The binder covered a mostly helical face of XerC, a site-specific tyrosine recombinase from Burkholderiales. Leucines, valines and a phenylalanine shared this surface with small polar side chains and positively charged lysines and arginines. The starting design, an 86-residue minibinder, laid its first and second helices across it.

Target sequence, possibly a single domain of the protein: MKPTDLSLHVTNFLTRYLAGQRNLSPNTIKAYRDVFTLVLRFGRDGRGIAVERLSLAYIDVAFVEAFLDHLAQERKCSIRTLNQRLAVLHAFFRYVQSEVPERMLQCQKIMRCRCGATSRCRWPTCPRTS

Starting binder: QEEEEEKFDFKDFDKLLDFLLKDAKNDKDLGKEKREDKLLFFYFIFLYFQYVAKEIAKEDEEEYKKLKKIIKKIKKKLNKILKKRQ

Here is the predicted structure of the unmutated complex.
């Protein structure tokens, strides 16, 4: 079975990030792994997309917004935790933007997402552009 | 001089894999959810390496042998985690 482009880019991102930084803490590496694991679970359980079918195309702004809402409402993540996990996604999509120019608009929209959907909401969540 | 041409080789990936697998080995009585999370992530990575090995086998036997060893290592760890006593 052919893997998705998501699995390709996540693996390359983690290896290049680890190799390029050298001073990554063990906790930082675990935090990145944990974010991607949560994305995989949400895609499977919340969106009905098997891990072997979850491609980059599925992870648009709407997906990220739903994922963040899931973390906030169902997993009760704090604002700090939400921002930390969103920062991991921002770093990943910044990397994807450089590797896959065809998805530049998708990546830029995701990098504009903010955690305004916390329990202390200051304003509406990410823009609803598509 | 020249000693920089191996910046991003399989040694770096093997280190990452060993780190992630060590985390799984040190967990006794790891909660069911955390065990399933590690399994899901390892499965995700395993799909990628199976694909890469098949593509490399078409053109570079030496690289294929290196990847095959990595894939066997991953498969053994996955089977160990998946092995359910009944």

All structures here were computed, as was every verdict on whether binding rose, fell or held steady; nothing was measured. Each candidate made substitutions in the best binder so far, the incumbent.

## Candidate 1: Asp37 and Phe44

Asparagine in place of Asp37 and leucine in place of Phe44, both in the second helix, were predicted to be deleterious together. Asp37 had formed a salt bridge with the target's Arg41, while Phe44 nestled among the target's Leu6, Ser7, Val10, Leu40 and Val51. Losing either the charge or the broad ring could have hurt, but the candidate could not be placed reliably on the target.

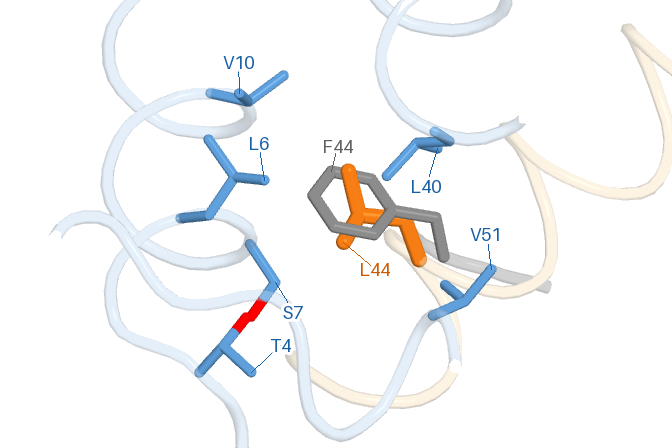
Leucine in place of Phe44, with the old side chain gray, the new one orange and target residues, including Leu6, Val10, Leu40 and Val51, blue. The close-ups each come from a single predicted structure, whose polar contacts are dashed; the text counts only contacts that most of the models share.

## Candidate 2: Phe13, Phe41 and Leu47

With tryptophan in place of Phe13, glutamine in place of Phe41 and methionine in place of Leu47, computed binding went down sharply. Phe13, in the first helix, had touched the target's Thr11. In the second, Leu47 had met the target's Glu52, and Phe41 had rested against its Leu14, Arg33 and Phe36. A polar amide in that last, largely oily site was a plausible culprit, though no dependable model of the new contacts emerged.

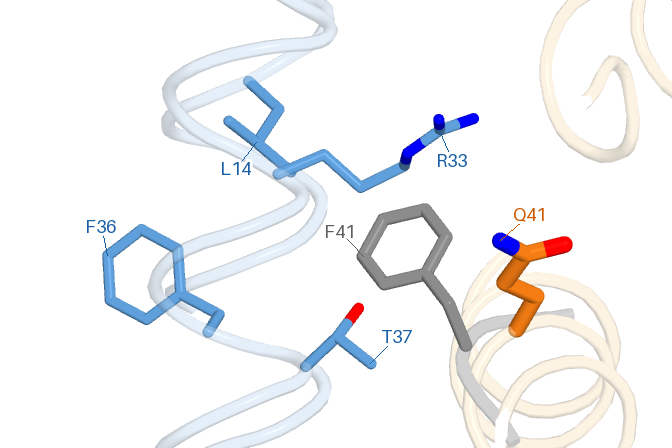
Glutamine in place of Phe41, beside the target's Leu14, Arg33, Phe36 and Thr37.

## Candidate 3: Glu36

Aspartate in place of Glu36 was predicted to be neutral and was not kept. This second-helix side chain became shorter but retained its charge, and neither version had a steady partner on the target.

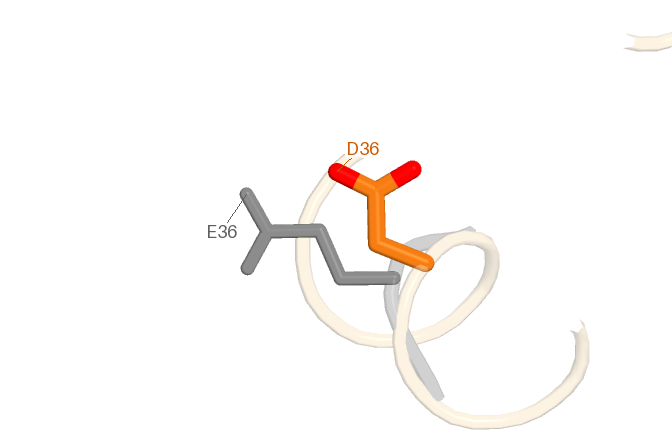
Aspartate in place of Glu36, with no target residue near enough to show.

## Candidate 4: Phe8, Asp23 and Tyr51

Leucine in place of Phe8, tyrosine in place of Asp23 and glutamate in place of Tyr51 together scored below the incumbent. Phe8, in a loop, had only grazed the target's Asn12, and Tyr51 had lain against the target's Lys2 and Pro3. Asp23 had tied the first helix to the target's Lys30 and Arg33 through salt bridges, which tyrosine cannot form. That loss may have mattered, but the new arrangement was uncertain.

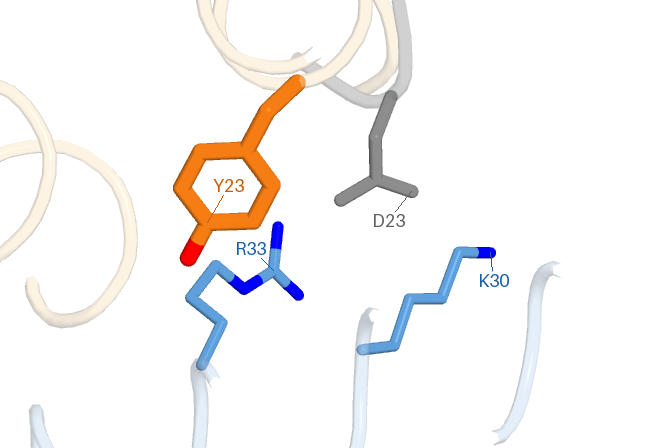
Tyrosine in place of Asp23, overlaid on the incumbent's pose near the target's Lys30 and Arg33.

## Candidate 5: Asp12 and Phe49

Computed binding held about level with glutamate in place of Asp12 and leucine in place of Phe49. Where the aspartate had brushed the target's Ala19, the longer glutamate leaned on it and hydrogen-bonded to its backbone. Binder position 49 had no lasting contact either way. The added bond brought no evident gain, and the incumbent stayed.

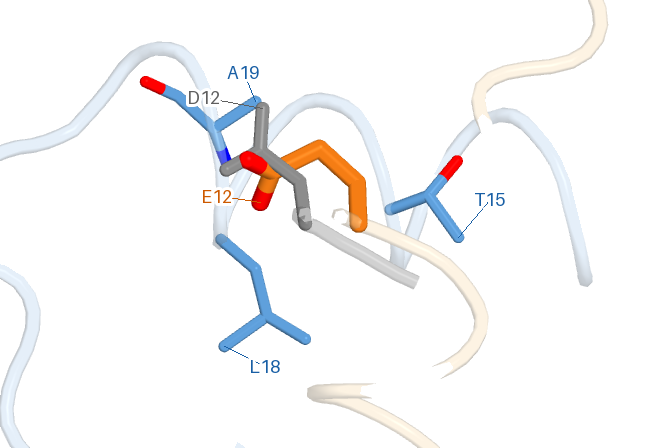
Glutamate in place of Asp12, near the target's Thr15, Leu18 and Ala19.

## Candidate 6: Leu16 and Leu20

Phenylalanine in place of Leu16 and glutamine in place of Leu20 were predicted to destabilize the complex. From the first helix, Leu16 had fitted against the target's Leu14, Thr15 and Leu18, and Leu20 against the target's Arg33. The ring may have been too bulky, or the amide a poorer partner for arginine's hydrocarbon stem; without a trustworthy pose, both remained guesses.

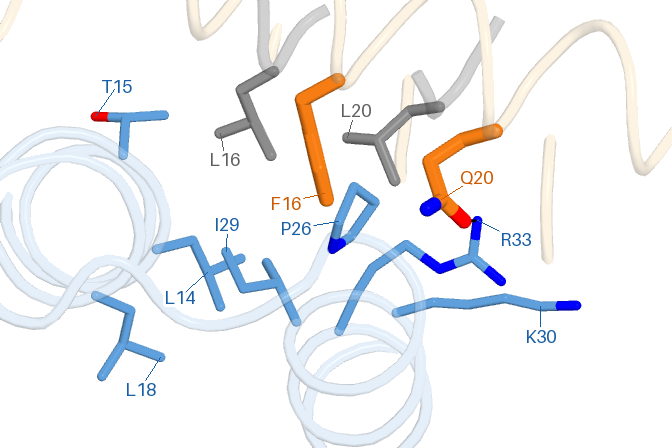
Phenylalanine in place of Leu16 and glutamine in place of Leu20, with target residues including Leu14, Thr15, Leu18 and Arg33.

## Candidate 7: Tyr48

Glutamine in place of Tyr48 was predicted to be beneficial, and this candidate became the incumbent. The second-helix tyrosine had covered the target's Ser7, Leu8 and Thr11. Glutamine sat against the target's Pro3, Ser7 and Leu8 and hydrogen-bonded to the Leu8 backbone, while the backbone of the binder's Phe44 gained a hydrogen bond to the target's Ser7. A slimmer, flexible amide apparently suited these polar groups better than the ring had.

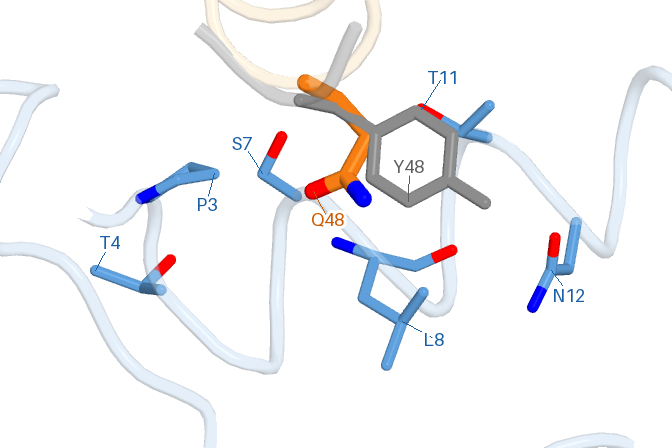
Glutamine in place of Tyr48, among the target's Pro3, Ser7, Leu8 and Thr11.

## Candidate 8: Phe13 and Phe41

Tyrosine in place of Phe13, with asparagine in place of Phe41, scored far below the incumbent. Phe13 had touched the target's Thr11, and Phe41 the target's Val10, Leu14, Arg33 and Phe36; the new contacts could not be modelled with confidence. As in candidate 2, a polar residue at binder position 41 accompanied a large predicted loss, but both candidates also altered position 13.

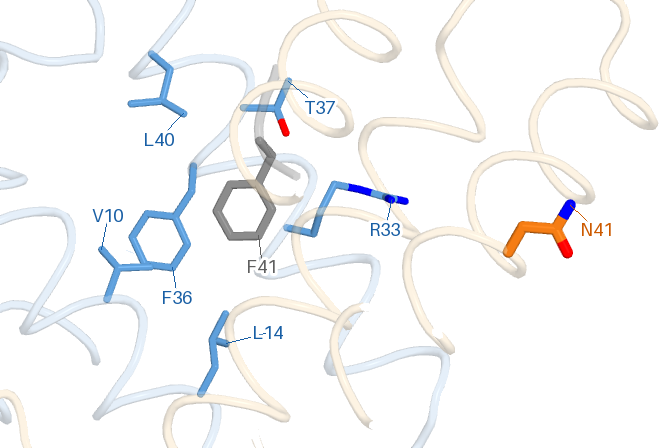
Asparagine in place of Phe41, overlaid on the incumbent's pose beside the target's Val10, Leu14, Arg33 and Phe36.

## Candidate 9: Leu16

Proline in place of Leu16 was predicted to be strongly deleterious. The leucine had made hydrophobic contact with the target's Leu14 and Leu18, and no convincing complex emerged without it. Proline has less reach and lacks the backbone hydrogen that holds a helix together, so it probably disturbed both the packing and the first helix.

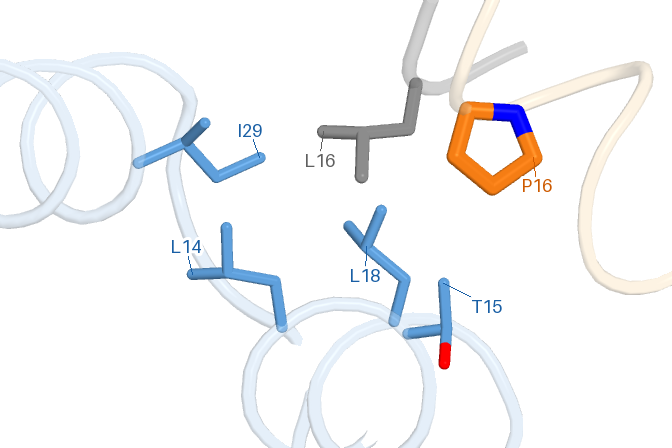
Proline in place of Leu16, overlaid on the incumbent's pose near the target's Leu14, Thr15, Leu18 and Ile29.

## Candidate 10: Tyr43

Computed binding went up with alanine in place of Tyr43, and the substitution was carried forward. The tyrosine had rested on the target's Val51 and Glu52, hydrogen-bonding to the latter, whereas alanine made no steady contact. The contacts did not explain the gain, although alanine's preference for helices may have steadied the second helix.

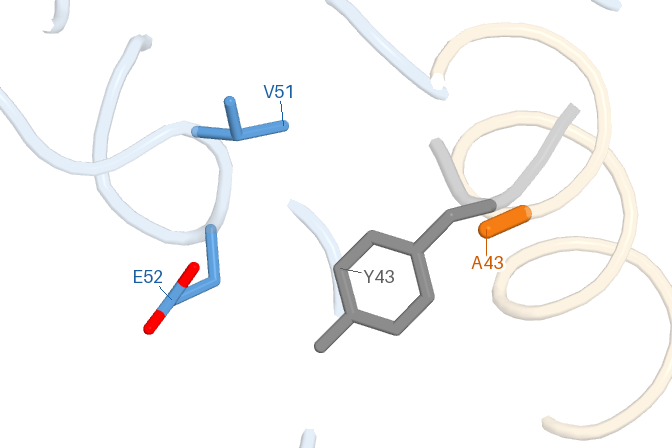
Alanine in place of Tyr43, with the target's Val51 and Glu52.

## Candidate 11: Asp12, Phe13 and Lys34

Proline in place of Asp12, methionine in place of Phe13 and arginine in place of Lys34 were together predicted to stabilize the complex, and all were kept. Proline settled against the target's Thr15, which aspartate had only skimmed. Methionine retained contact with the target's Thr11 but not Thr15, and arginine just reached the target's Asp34. Meanwhile the binder's Phe8 let go of the target's Leu8, Thr11 and Asn12.

No single substitution could be credited. Unlike position 16, however, position 12 lay near the start of the binder's first helix, where proline is usually easier to accommodate.

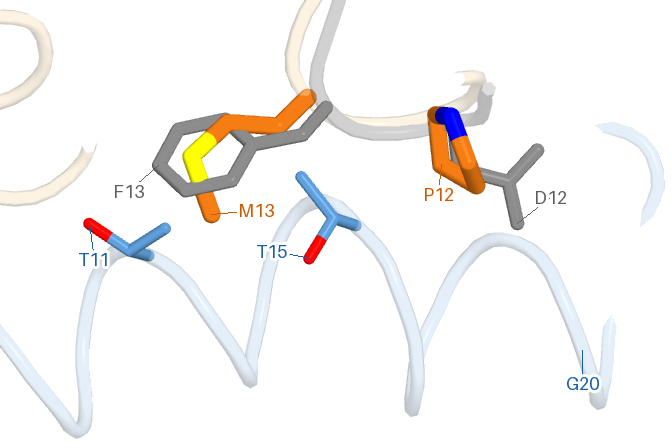
Methionine in place of Phe13 and proline in place of Asp12, near the target's Thr11, Thr15 and Gly20.

## Candidate 12: Phe44

Leucine in place of Phe44, this time alone, scored far below the incumbent. Leucine kept the backbone hydrogen bond to the target's Ser7 and still met its Val10, Leu40 and Val51, but no longer reached its Leu6. The binder's Gln48 also lost its hold on the target's Ser7. Gains elsewhere, including a salt bridge from the binder's Glu33 to the target's Arg75, did not compensate. The site seemed to need the ring's size and shape as well as its hydrophobicity.

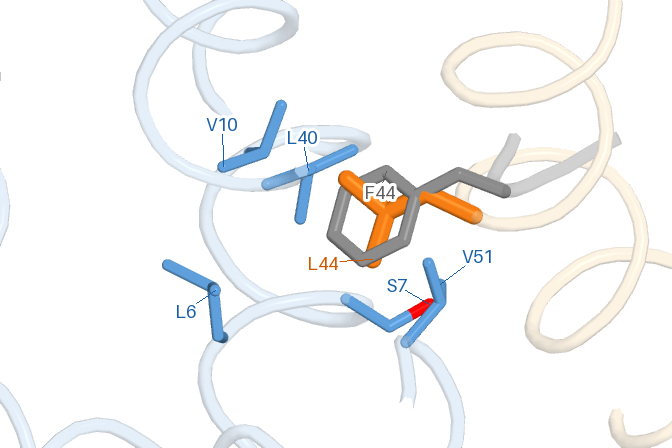
Leucine in place of Phe44, among the target's Leu6, Ser7, Val10, Leu40 and Val51.

## Candidate 13: Phe8

Leucine in place of Phe8 left computed binding about the same and was not adopted. Either side chain made only glancing contact with the target's Arg16, suggesting that this loop position contributed little by then.

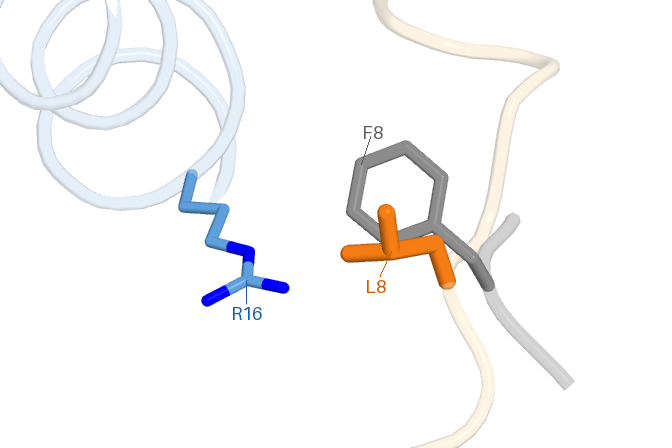
Leucine in place of Phe8, near the target's Arg16.

## Candidate 14: Pro12, Ile45 and Lys84

Glycine in place of Pro12, leucine in place of Ile45 and methionine in place of Lys84 were predicted to be neutral as a set, so the incumbent stood. Glycine loosened the contact with the target's Thr15, and leucine traded isoleucine's packing against the target's Thr11 for light touches on Val10, Thr11 and Leu14. Position 84, in the binder's third helix, stayed out of the interface. New contacts elsewhere, such as the binder's Leu47 with the target's Pro3, may have offset the losses.

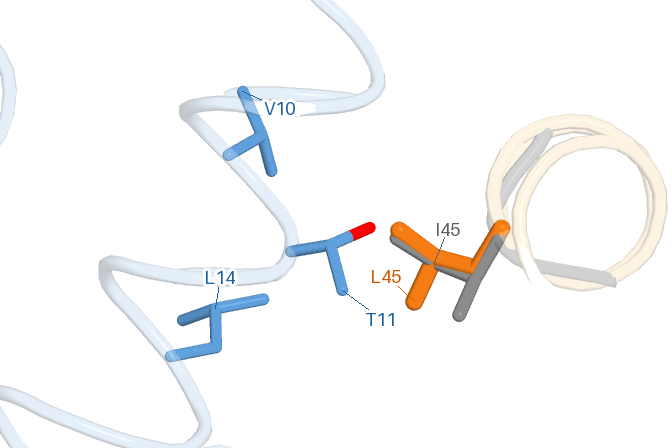
Leucine in place of Ile45, beside the target's Val10, Thr11 and Leu14.

## Candidate 15: Leu16, Asp37 and Gln48

With methionine in place of Leu16, valine in place of Asp37 and glutamate in place of Gln48, computed binding went down steeply. Leu16 had lain against the target's Leu14 and Thr15. Valine could not reproduce Asp37's salt bridge to the target's Arg41, and glutamate lacked the hydrogen-donating amide of Gln48, which had bonded to the target's Ser7 and Leu8 backbone. Any of these could have contributed, and the candidate's placement remained unresolved.

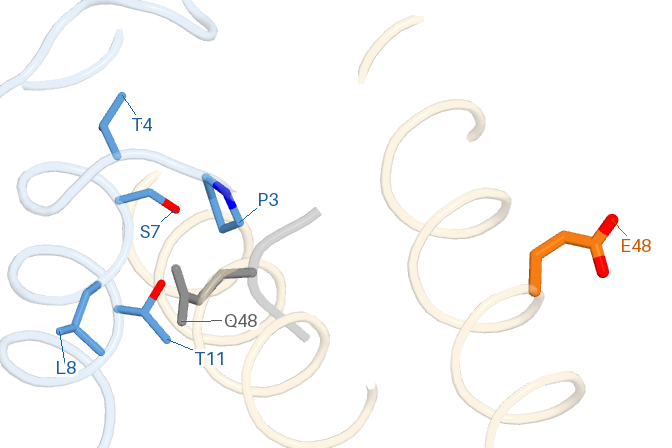
Glutamate in place of Gln48, overlaid on the incumbent's pose near the target's Pro3, Ser7, Leu8 and Thr11.

## Candidate 16: Met13

Glutamate in place of Met13 was predicted to destabilize the complex. It still lay against the target's Thr11, but hydrogen bonds disappeared between the binder's Phe44 and the target's Ser7, and between the binder's Gln48 and the target's Leu8. Partly burying a charge may have been costly enough to shift the neighbouring interface.

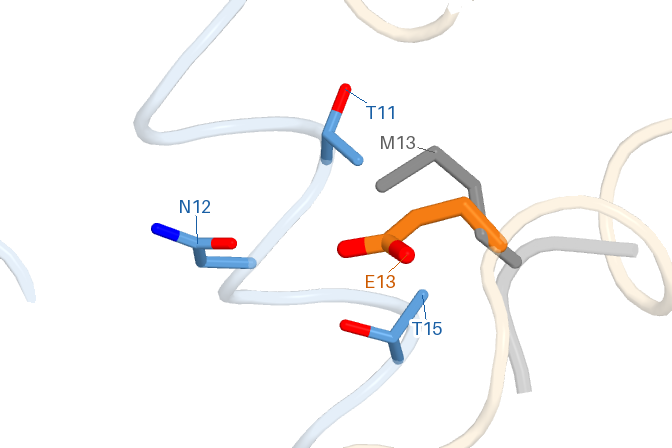
Glutamate in place of Met13, beside the target's Thr11, Asn12 and Thr15.

## Candidate 17: Lys38

Glutamate in place of Lys38 was predicted to be highly deleterious. This second-helix lysine had lain along the target's Arg33 despite their shared positive charge, so an acid might have seemed a natural fit. Yet glutamate hardly reached the arginine and formed no salt bridge, and the binder's Gln48 lost its hydrogen bond to the target's Ser7. Lysine's long hydrocarbon stem may have been useful, though the contacts did not fully explain so large a drop.

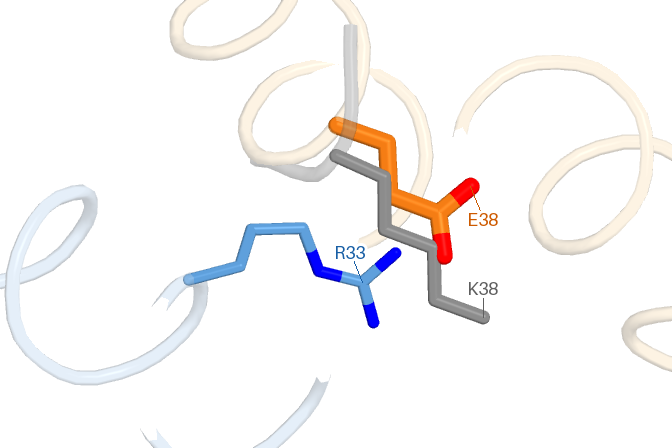
Glutamate in place of Lys38, with the target's Arg33.

## Candidate 18: Leu30

Methionine in place of Leu30 scored about level with the incumbent and was not retained. One hydrophobic side chain replaced another in a loop, and neither engaged the target consistently.

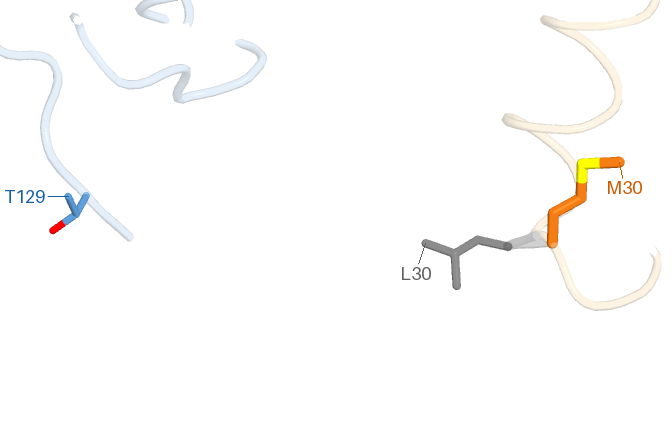
Methionine in place of Leu30, with the target's Thr129.

## Candidate 19: Asp14 and Phe19

Glutamate in place of Asp14 and isoleucine in place of Phe19, both in the first helix, scored above the incumbent and were kept. Neither acid had a steady target contact. Isoleucine preserved phenylalanine's contacts with the target's Pro26 and Lys30 but exchanged its Ile29 for Leu18, which the binder's Pro12 and Lys15 now also touched. Closer packing around that leucine was a plausible explanation, although the substitutions were never tested separately.

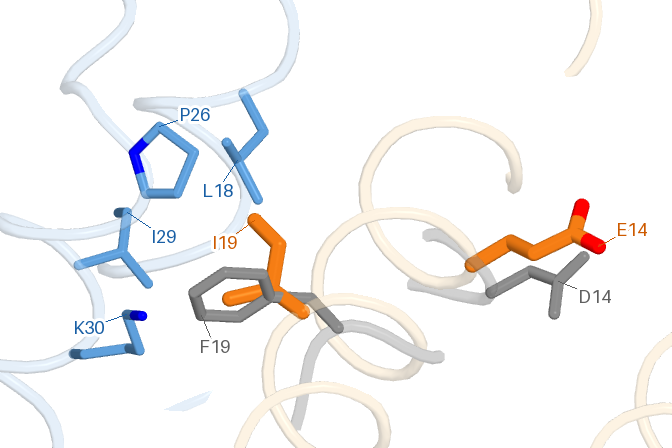
Isoleucine in place of Phe19 and glutamate in place of Asp14, with the target's Leu18, Pro26, Ile29 and Lys30.

## What the predictions favored

Candidate 19 was the best design overall, scoring far above the start with a confidently predicted interface. It carried the new residues Pro12, Met13, Glu14, Ile19, Arg34, Ala43 and Gln48.

Final binder: QEEEEEKFDFKPMEKLLDILLKDAKNDKDLGKERREDKLLFFAFIFLQFQYVAKEIAKEDEEEYKKLKKIIKKIKKKLNKILKKRQ

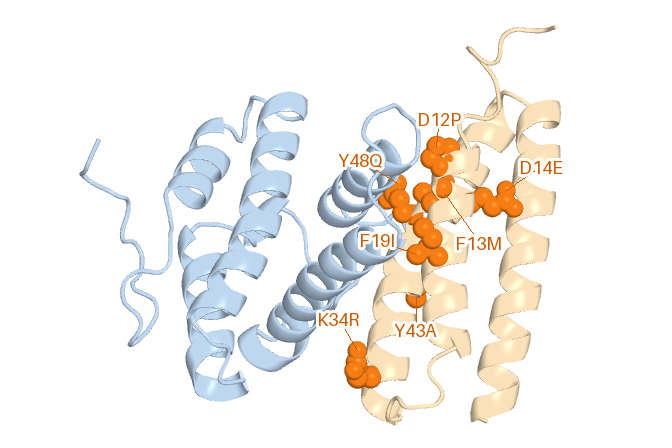
The whole final complex, with the target pale blue, the binder pale orange and side chains that differ from the start as orange spheres.

Against this face of XerC, the predictions favored a hydrophobic centre spread over two binder helices. The clearest case was for an aromatic ring at position 44, against the target's Leu6, Val10, Leu40 and Val51. The binder's Phe41 and Leu16 covered the area around the target's Leu14, with Pro12, Met13 and Ile19 extending the binder's nonpolar surface, though much of that evidence came from combined substitutions.

Around this centre, they favored glutamine at binder position 48 for hydrogen bonds to the target's Ser7 and Leu8, and alanine over tyrosine at position 43. The binder's Asp23 and Asp37 paired with the target's Lys30, Arg33 and Arg41, and every candidate that removed either acid scored lower, always alongside other substitutions.

The predictions argued against leucine at binder position 44, proline at 16, glutamate at 13 or 38 and, less directly, polar side chains at 41. Even beside a target arginine, an added acid did not reliably raise computed binding.